The target is a putative antitoxin component of a toxin-antitoxin system from an unclassified Variovorax, possibly a single domain of the protein: MAIPARTFHRRQQKAETLSATETDRVLRIVRIASHAAQVFGSEEKARRWLSKDNRMLGATPLQMLSTDAGAHEVEAELNRIEFGDFA

The starting design was a 92-residue minibinder: SSPFSAEELARMFDAVVDYLKEKYGLDRDSLRILRRLLRKFLKAYEKGDTKKARKILKELAKAAKRIEKSGYKDAAAIIRIIITILEHILDQ

In silico complex, binder last:
Amino acid sequence: MAIPARTFHRRQQKAETLSATETDRVLRIVRIASHAAQVFGSEEKARRWLSKDNRMLGATPLQMLSTDAGAHEVEAELNRIEFGDFA
Amino acid sequence: SSPFSAEELARMFDAVVDYLKEKYGLDRDSLRILRRLLRKFLKAYEKGDTKKARKILKELAKAAKRIEKSGYKDAAAIIRIIITILEHILDQ
């Protein structure tokens, strides 16, 4: 039996209190790297996607990562690519 | 100007190493090498020594290649994506 993130009991709360916005963006960036590798099935394609102008974002995904809002938009775009933009 | 503080990068590096260990079971020696290189990158970044920081990213790419050859293809992929993000941060 695994004890998932539950062993991360009080340390995460302390970090969120002191630098919550800062911590959230950093964790999002790690998730974005993992998610892009998954979505594109190739790190080369993931890296290329991150580096190229993206019409839906209006910038390169890498440029967007410099702000928390931009990182959120990159993650949302990866979700749309993965699951499709269905009606 | 830099979009990330050294403190933010330090936390990102801890998260990356933990992720590679937990998700892919990356071996202890590879994790040790990655921690050492990421710490060296962080120190160069703190000093504003972008030339040294870029050199350390090349060492990280070599480490990713060795990790891939030892059978950890997915871990190596994540490392390469992180390197690309770090190159972008240095270009800012």

The site was mostly helical, with the target's nonpolar V26, I29, V30, A33, L62 and L65 lying among polar residues such as R25, S34, E43 and R47. The binder met it with its N-terminal loop (P3, F4), helix 1 (E8, R11, M12, Y19) and helix 4 (I78, R80, I81, T84, I85, H88).

All structures and effects described here came from computation, not experiment. Each round was built on and compared with the best design so far, and mutations were carried forward only where stated.

## Round 1: positions 78 and 80

I78->F/R80->K was computed to be favorable. In helix 4, I78 had touched only the target's S34, whereas the larger phenylalanine also covered V30 and A33. K80 stayed against the target's E43 but lost the arginine's salt bridge. The binder's A15 and V16 also gained contact with target V30. Broader nonpolar burial probably drove the gain, although neither mutation was tested alone. Both were kept in the new best design so far.

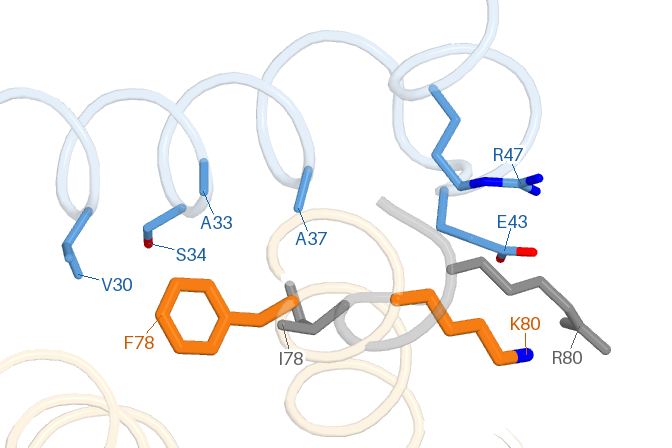
I78->F/R80->K near target V30, A33, S34 and E43, with old side chains in gray, new ones in orange and target residues in blue. Here and below, any dashes link polar atoms that lie close in one sampled model; some don't hold up in repeat predictions, and the text doesn't count them.

## Round 2: positions 12 and 14

The predicted effect of M12->V/D14->L was strongly negative. M12, in helix 1, had reached the target's V26 and I29, but the shorter valine reached only V26, and the binder's A15 and V16 left target V30. Position 14 had no lasting contact in either form, so looser packing around position 12 was the likelier cause.

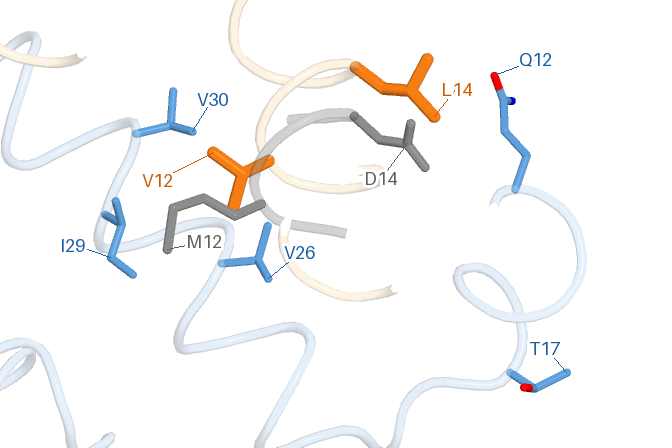
M12->V/D14->L with target V26, I29 and V30.

## Round 3: positions 22 and 81

E22->S/I81->R was expected to reduce affinity sharply, and the variant could not be reliably placed on the target. The binder's E22 had made no steady contact, but I81 had nestled among the target's A33, A37, E43 and A46. A long, charged arginine probably suited this alanine-lined surface poorly.

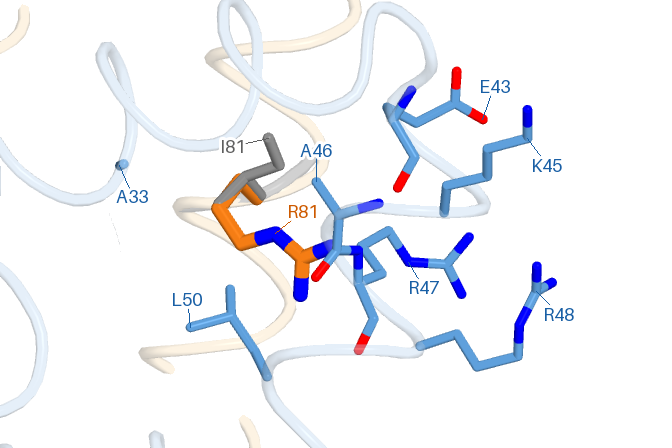
I81->R laid onto the earlier design's pose, near target A33, E43, A46 and R47.

## Round 4: positions 4 and 82

F4->H/I82->T was computed to be highly unfavorable, with no dependable binding mode. The binder's F4 had rested on the target's R25 and I29, and I82 on the target's A33. Both replacements made a hydrophobic contact more polar, so either could have been responsible.

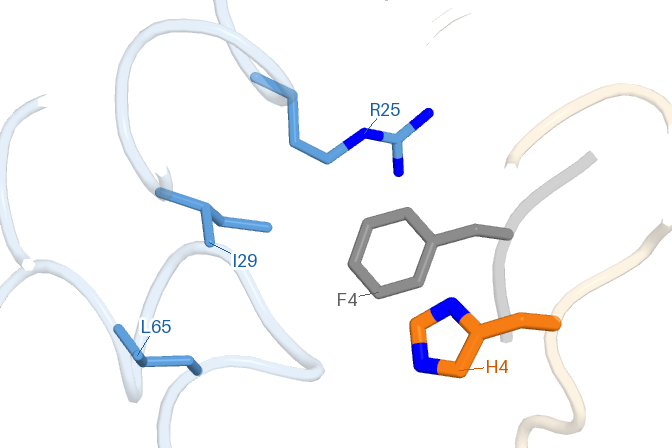
F4->H beside target R25, I29 and L65.

## Round 5: positions 3 and 4

For P3->Q/F4->H, the predicted effect was large and negative, and the binder's position was again uncertain. P3 had hydrogen-bonded to the target's R25 through its backbone, which glutamine could in principle also do. Suspicion therefore fell on histidine at position 4, the mutation shared with round 4.

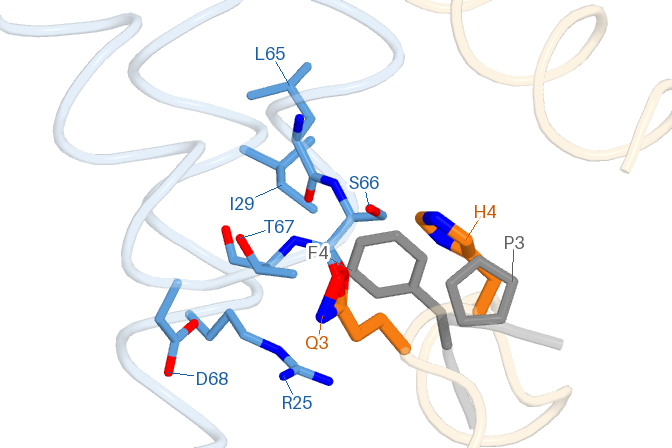
P3->Q/F4->H near target R25, I29, L65 and S66.

## Round 6: positions 4 and 8

F4->P/E8->D was expected to reduce affinity greatly. Proline lost the phenylalanine's contacts with the target's R25 and I29. The shorter D8 lost the salt bridge to target R25 and only grazed V26. Further along helix 1, M12 left target I29, and A15 and V16 left target V30, suggesting that the loop had helped seat this helix.

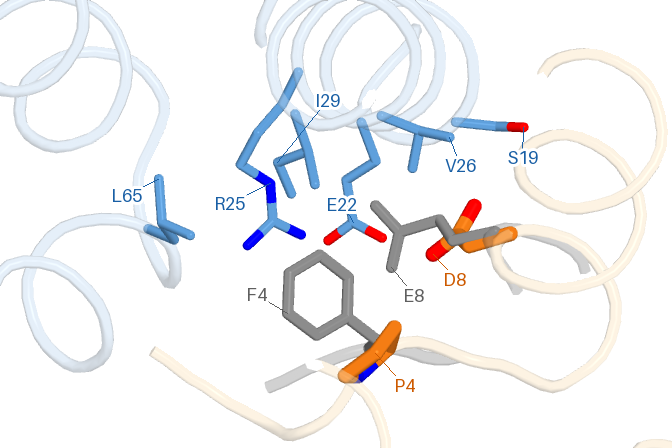
F4->P/E8->D with target R25, V26 and I29.

## Round 7: positions 81 and 88

I81->K/H88->L was computed to be unfavorable, and the binder adopted a different pose. K81 lay against the target's V30, away from the isoleucine's site. H88 had touched the target's L62 and Q63 and hydrogen-bonded to the L62 backbone; leucine, unable to make that bond, lay on R47, L50 and L62. As in round 3, a charge at position 81 was a plausible cause.

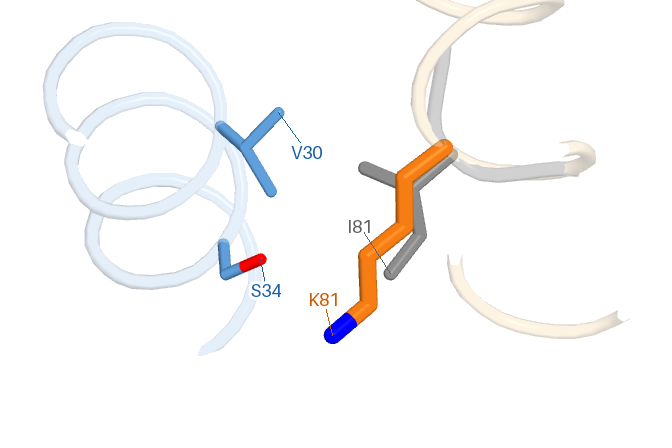
I81->K near target V30 and S34, with the old binder laid onto the new pose.

## Round 8: positions 3 and 88

P3->D/H88->V was expected to leave affinity about the same, although the pose changed. D3 lacked the proline's backbone hydrogen bond to target R25. V88 traded the histidine's hydrogen bond for packing against the target's R47, L50, S51 and L62. Neither bond appeared essential, perhaps because the new packing compensated.

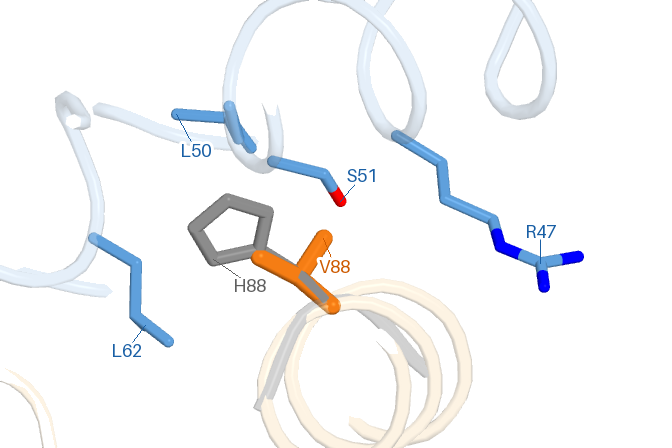
H88->V among target R47, L50, S51 and L62, with the old binder laid onto the new pose.

## Round 9: positions 8 and 19

The predicted effect of E8->D/Y19->E was neutral. This time D8 kept both the salt bridge to target R25 and the contact with V26, despite sitting near the like charge of the target's E22. E19 gave up the tyrosine's contact with target V30 but hydrogen-bonded to S34, and the binder's K23 gained a hydrogen bond to target Q38. Since aspartate was tolerated here, F4->P became the likelier culprit in round 6.

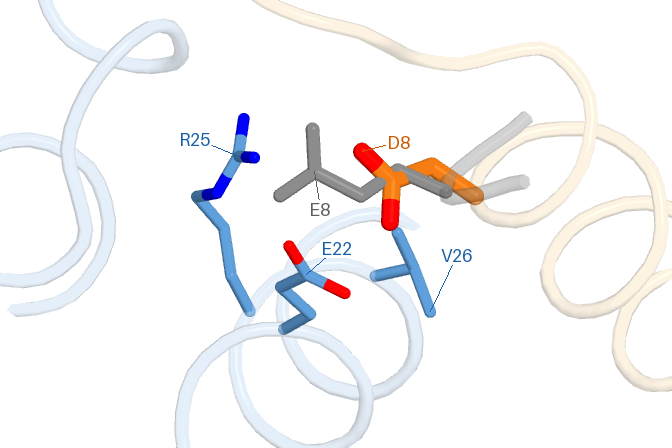
E8->D beside target E22, R25 and V26.

## Round 10: positions 4 and 84

F4->D/T84->N was computed to be very unfavorable, and no reliable pose emerged. Aspartate put a charge where the binder's F4 had covered the target's I29, and the nearby target R25 apparently offered no rescue. T84 had both packed against and hydrogen-bonded to target R47, so its replacement may have contributed.

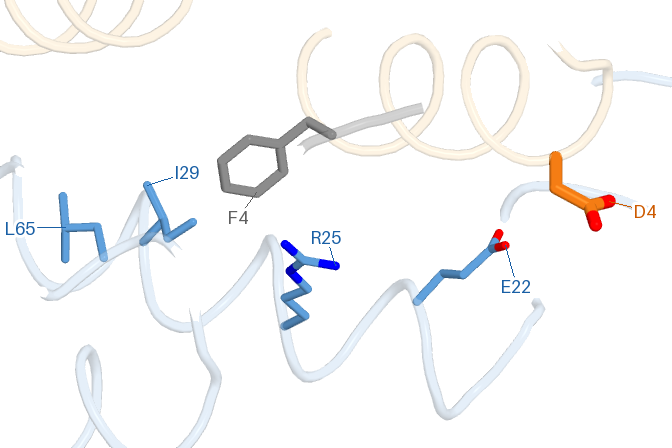
F4->D laid onto the earlier design's pose, near target R25, I29 and L65.

## Round 11: positions 11 and 77

R11->K/A77->Q had essentially no predicted effect. Lysine kept the positive charge and, like arginine, only brushed the target's V26. Position 77 exchanged contact with the target's E43 for its neighbor S42. Both positions seemed peripheral enough to accept these polar side chains.

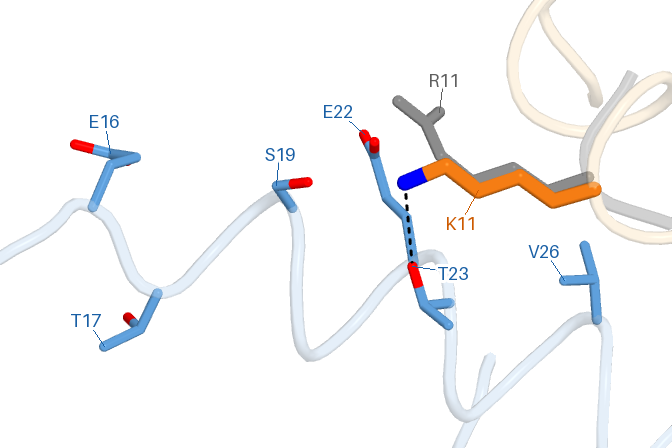
R11->K near target E22, T23 and V26.

## Round 12: positions 85 and 88

A large reduction in affinity was expected from I85->P/H88->F, which had no trustworthy placement. I85 had packed against the target's I29 and L65. Proline lacks the backbone NH that a helix needs and may have distorted helix 4. Phenylalanine also could not make H88's hydrogen bond to target L62, though round 8 had tolerated that loss.

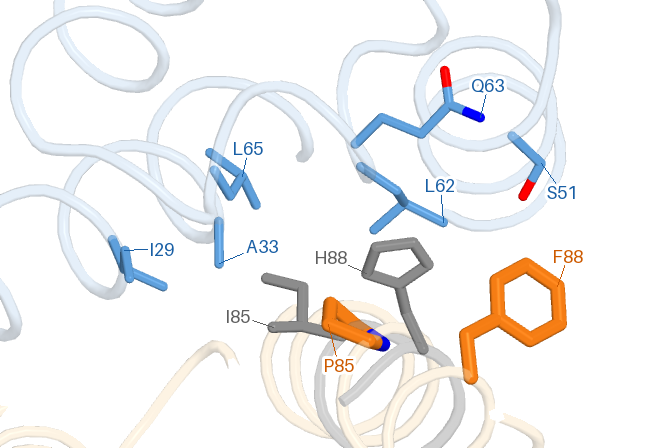
I85->P/H88->F laid onto the earlier design's pose, near target I29, L62, Q63 and L65.

## Round 13: positions 24 and 82

The predicted effect of Y24->L/I82->V was markedly negative. The pose shifted, and L24, lacking the tyrosine's hydrogen bond to target S34, lay against E43. The smaller V82 lost the target's A33. In helix 1, M12 lost target I29, while V16 and Y19 lost target V30. Either reduction in side-chain size could have unsettled the fit.

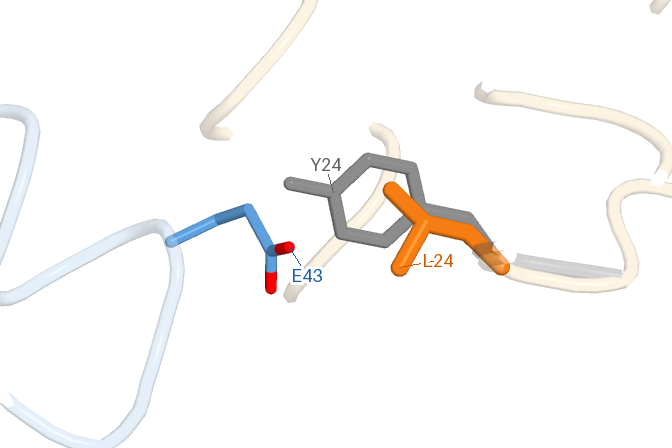
Y24->L beside target E43, with the old binder laid onto the new pose.

## Round 14: positions 11 and 12

R11->H/M12->I was computed to be unfavorable. H11 touched more of the target than arginine had, namely K14, L18 and V26. However, I12 reached only target V26, and both it and the binder's I85 lost target I29. Together with round 2, this suggested that β-branched residues fit position 12 less well than flexible methionine.

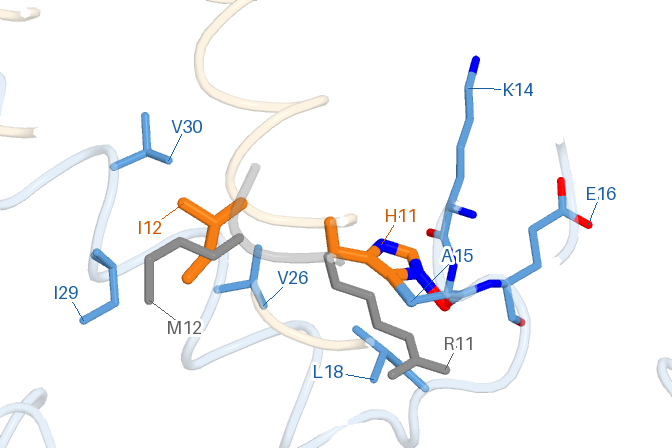
R11->H/M12->I with target K14, L18, V26 and I29.

## Round 15: positions 7 and 85

E7->Y/I85->M was expected to reduce affinity substantially. Position 7 had no persistent target contact before or after. M85 kept the target's I29 but exchanged L65 for L62, while across the interface the binder's A15 and V16 lost target V30 and K23 lost its hydrogen bond to target S34. Methionine may have altered how the two helices sat, but the local contacts did not explain so large a loss.

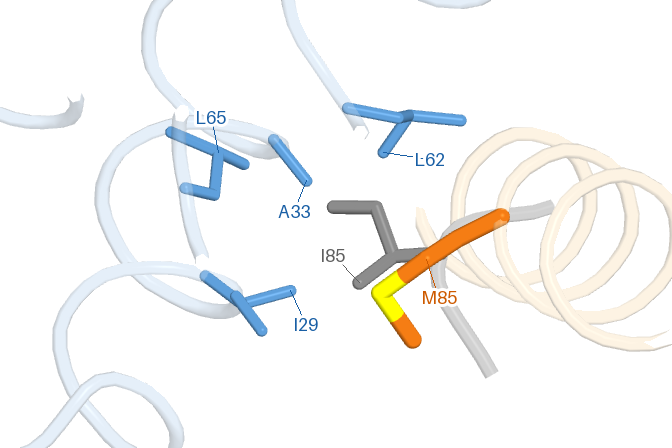
I85->M among target I29, A33, L62 and L65.

## Round 16: positions 3 and 4

For P3->F/F4->L, the predicted effect was positive. F3 retained the backbone hydrogen bond to target R25 and added packing against the target's L65 and S66. L4 made only light contact with target R25 and V26, and the binder's R11 settled onto V26 while M12 lost target I29. The new ring plausibly made up for the one removed, with leucine keeping position 4 hydrophobic. Both mutations were carried into the new best design so far.

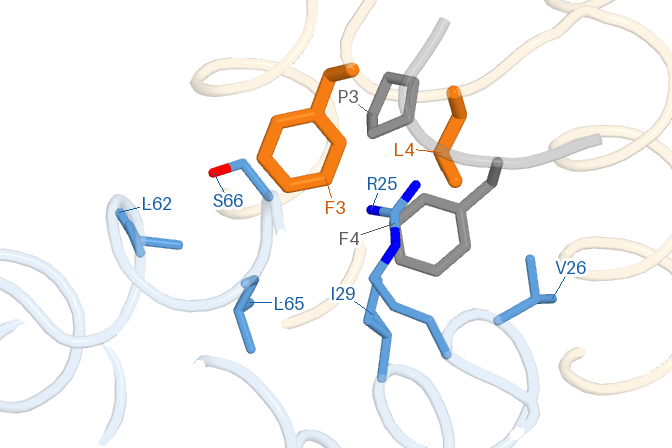
P3->F/F4->L with target R25, V26, I29, L65 and S66.

## Round 17: positions 24 and 80

Y24->F/K80->R was computed to be about neutral. Without its hydroxyl, F24 lost the hydrogen bond to target S34 and scarcely touched it. R80 lay against target E43 as lysine had, and the binder's Y19 gained contact with target R31. The missing hydrogen bond alone therefore seemed unlikely to explain round 13, and the tolerance of arginine pointed again to F78 in round 1.

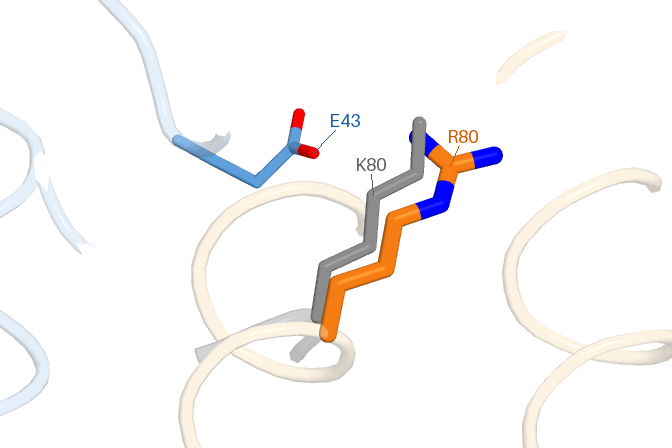
K80->R beside target E43.

## What the target wants

The best design overall came from round 16 and carried P3->F/F4->L/I78->F/R80->K. It had a confidently modeled interface and was predicted to be far better than the start.

Final sequence: SSFLSAEELARMFDAVVDYLKEKYGLDRDSLRILRRLLRKFLKAYEKGDTKKARKILKELAKAAKRIEKSGYKDAAAFIKIIITILEHILDQ

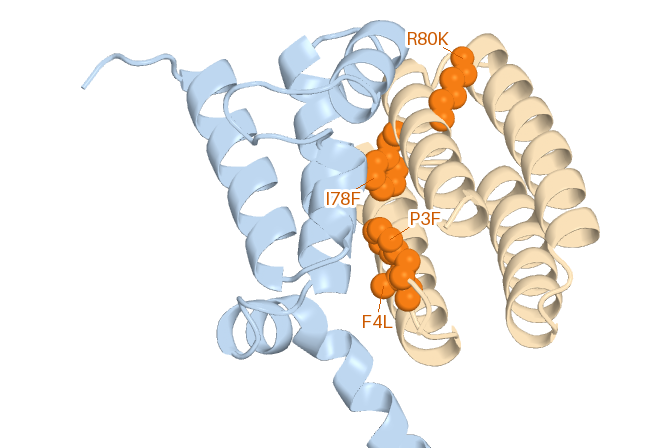
The final complex, with the target in pale blue, the binder in pale orange and side chains that differ from the start as orange spheres.

The predictions favored a broad hydrophobic center on helix 4: phenylalanine at 78 over the target's V30, A33 and S34, and isoleucines at 81, 82 and 85 against the target's A33, A37, A46 and I29. On helix 1, they favored methionine at 12 on target V26, with A15 and V16 close against target V30. In the loop, the preferred pair was phenylalanine at 3, reaching target L65 and S66, and a hydrophobic leucine at 4.

The polar rim was more forgiving. The binder accepted either acid at 8, either lysine or arginine at 11 and 80, and either tyrosine or phenylalanine at 24. The hydrogen bonds from binder positions 24 and 88 appeared dispensable.

Because mutations came in pairs, the warnings remained inferences. The predictions argued against polar residues or proline at 4, β-branched residues at 12, positive charge at 81, smaller residues at 82, and proline or methionine at 85. Above all, they favored keeping helix 1 seated on the target's V30, since every variant seen to lose the binder's V16 contact there fared far worse.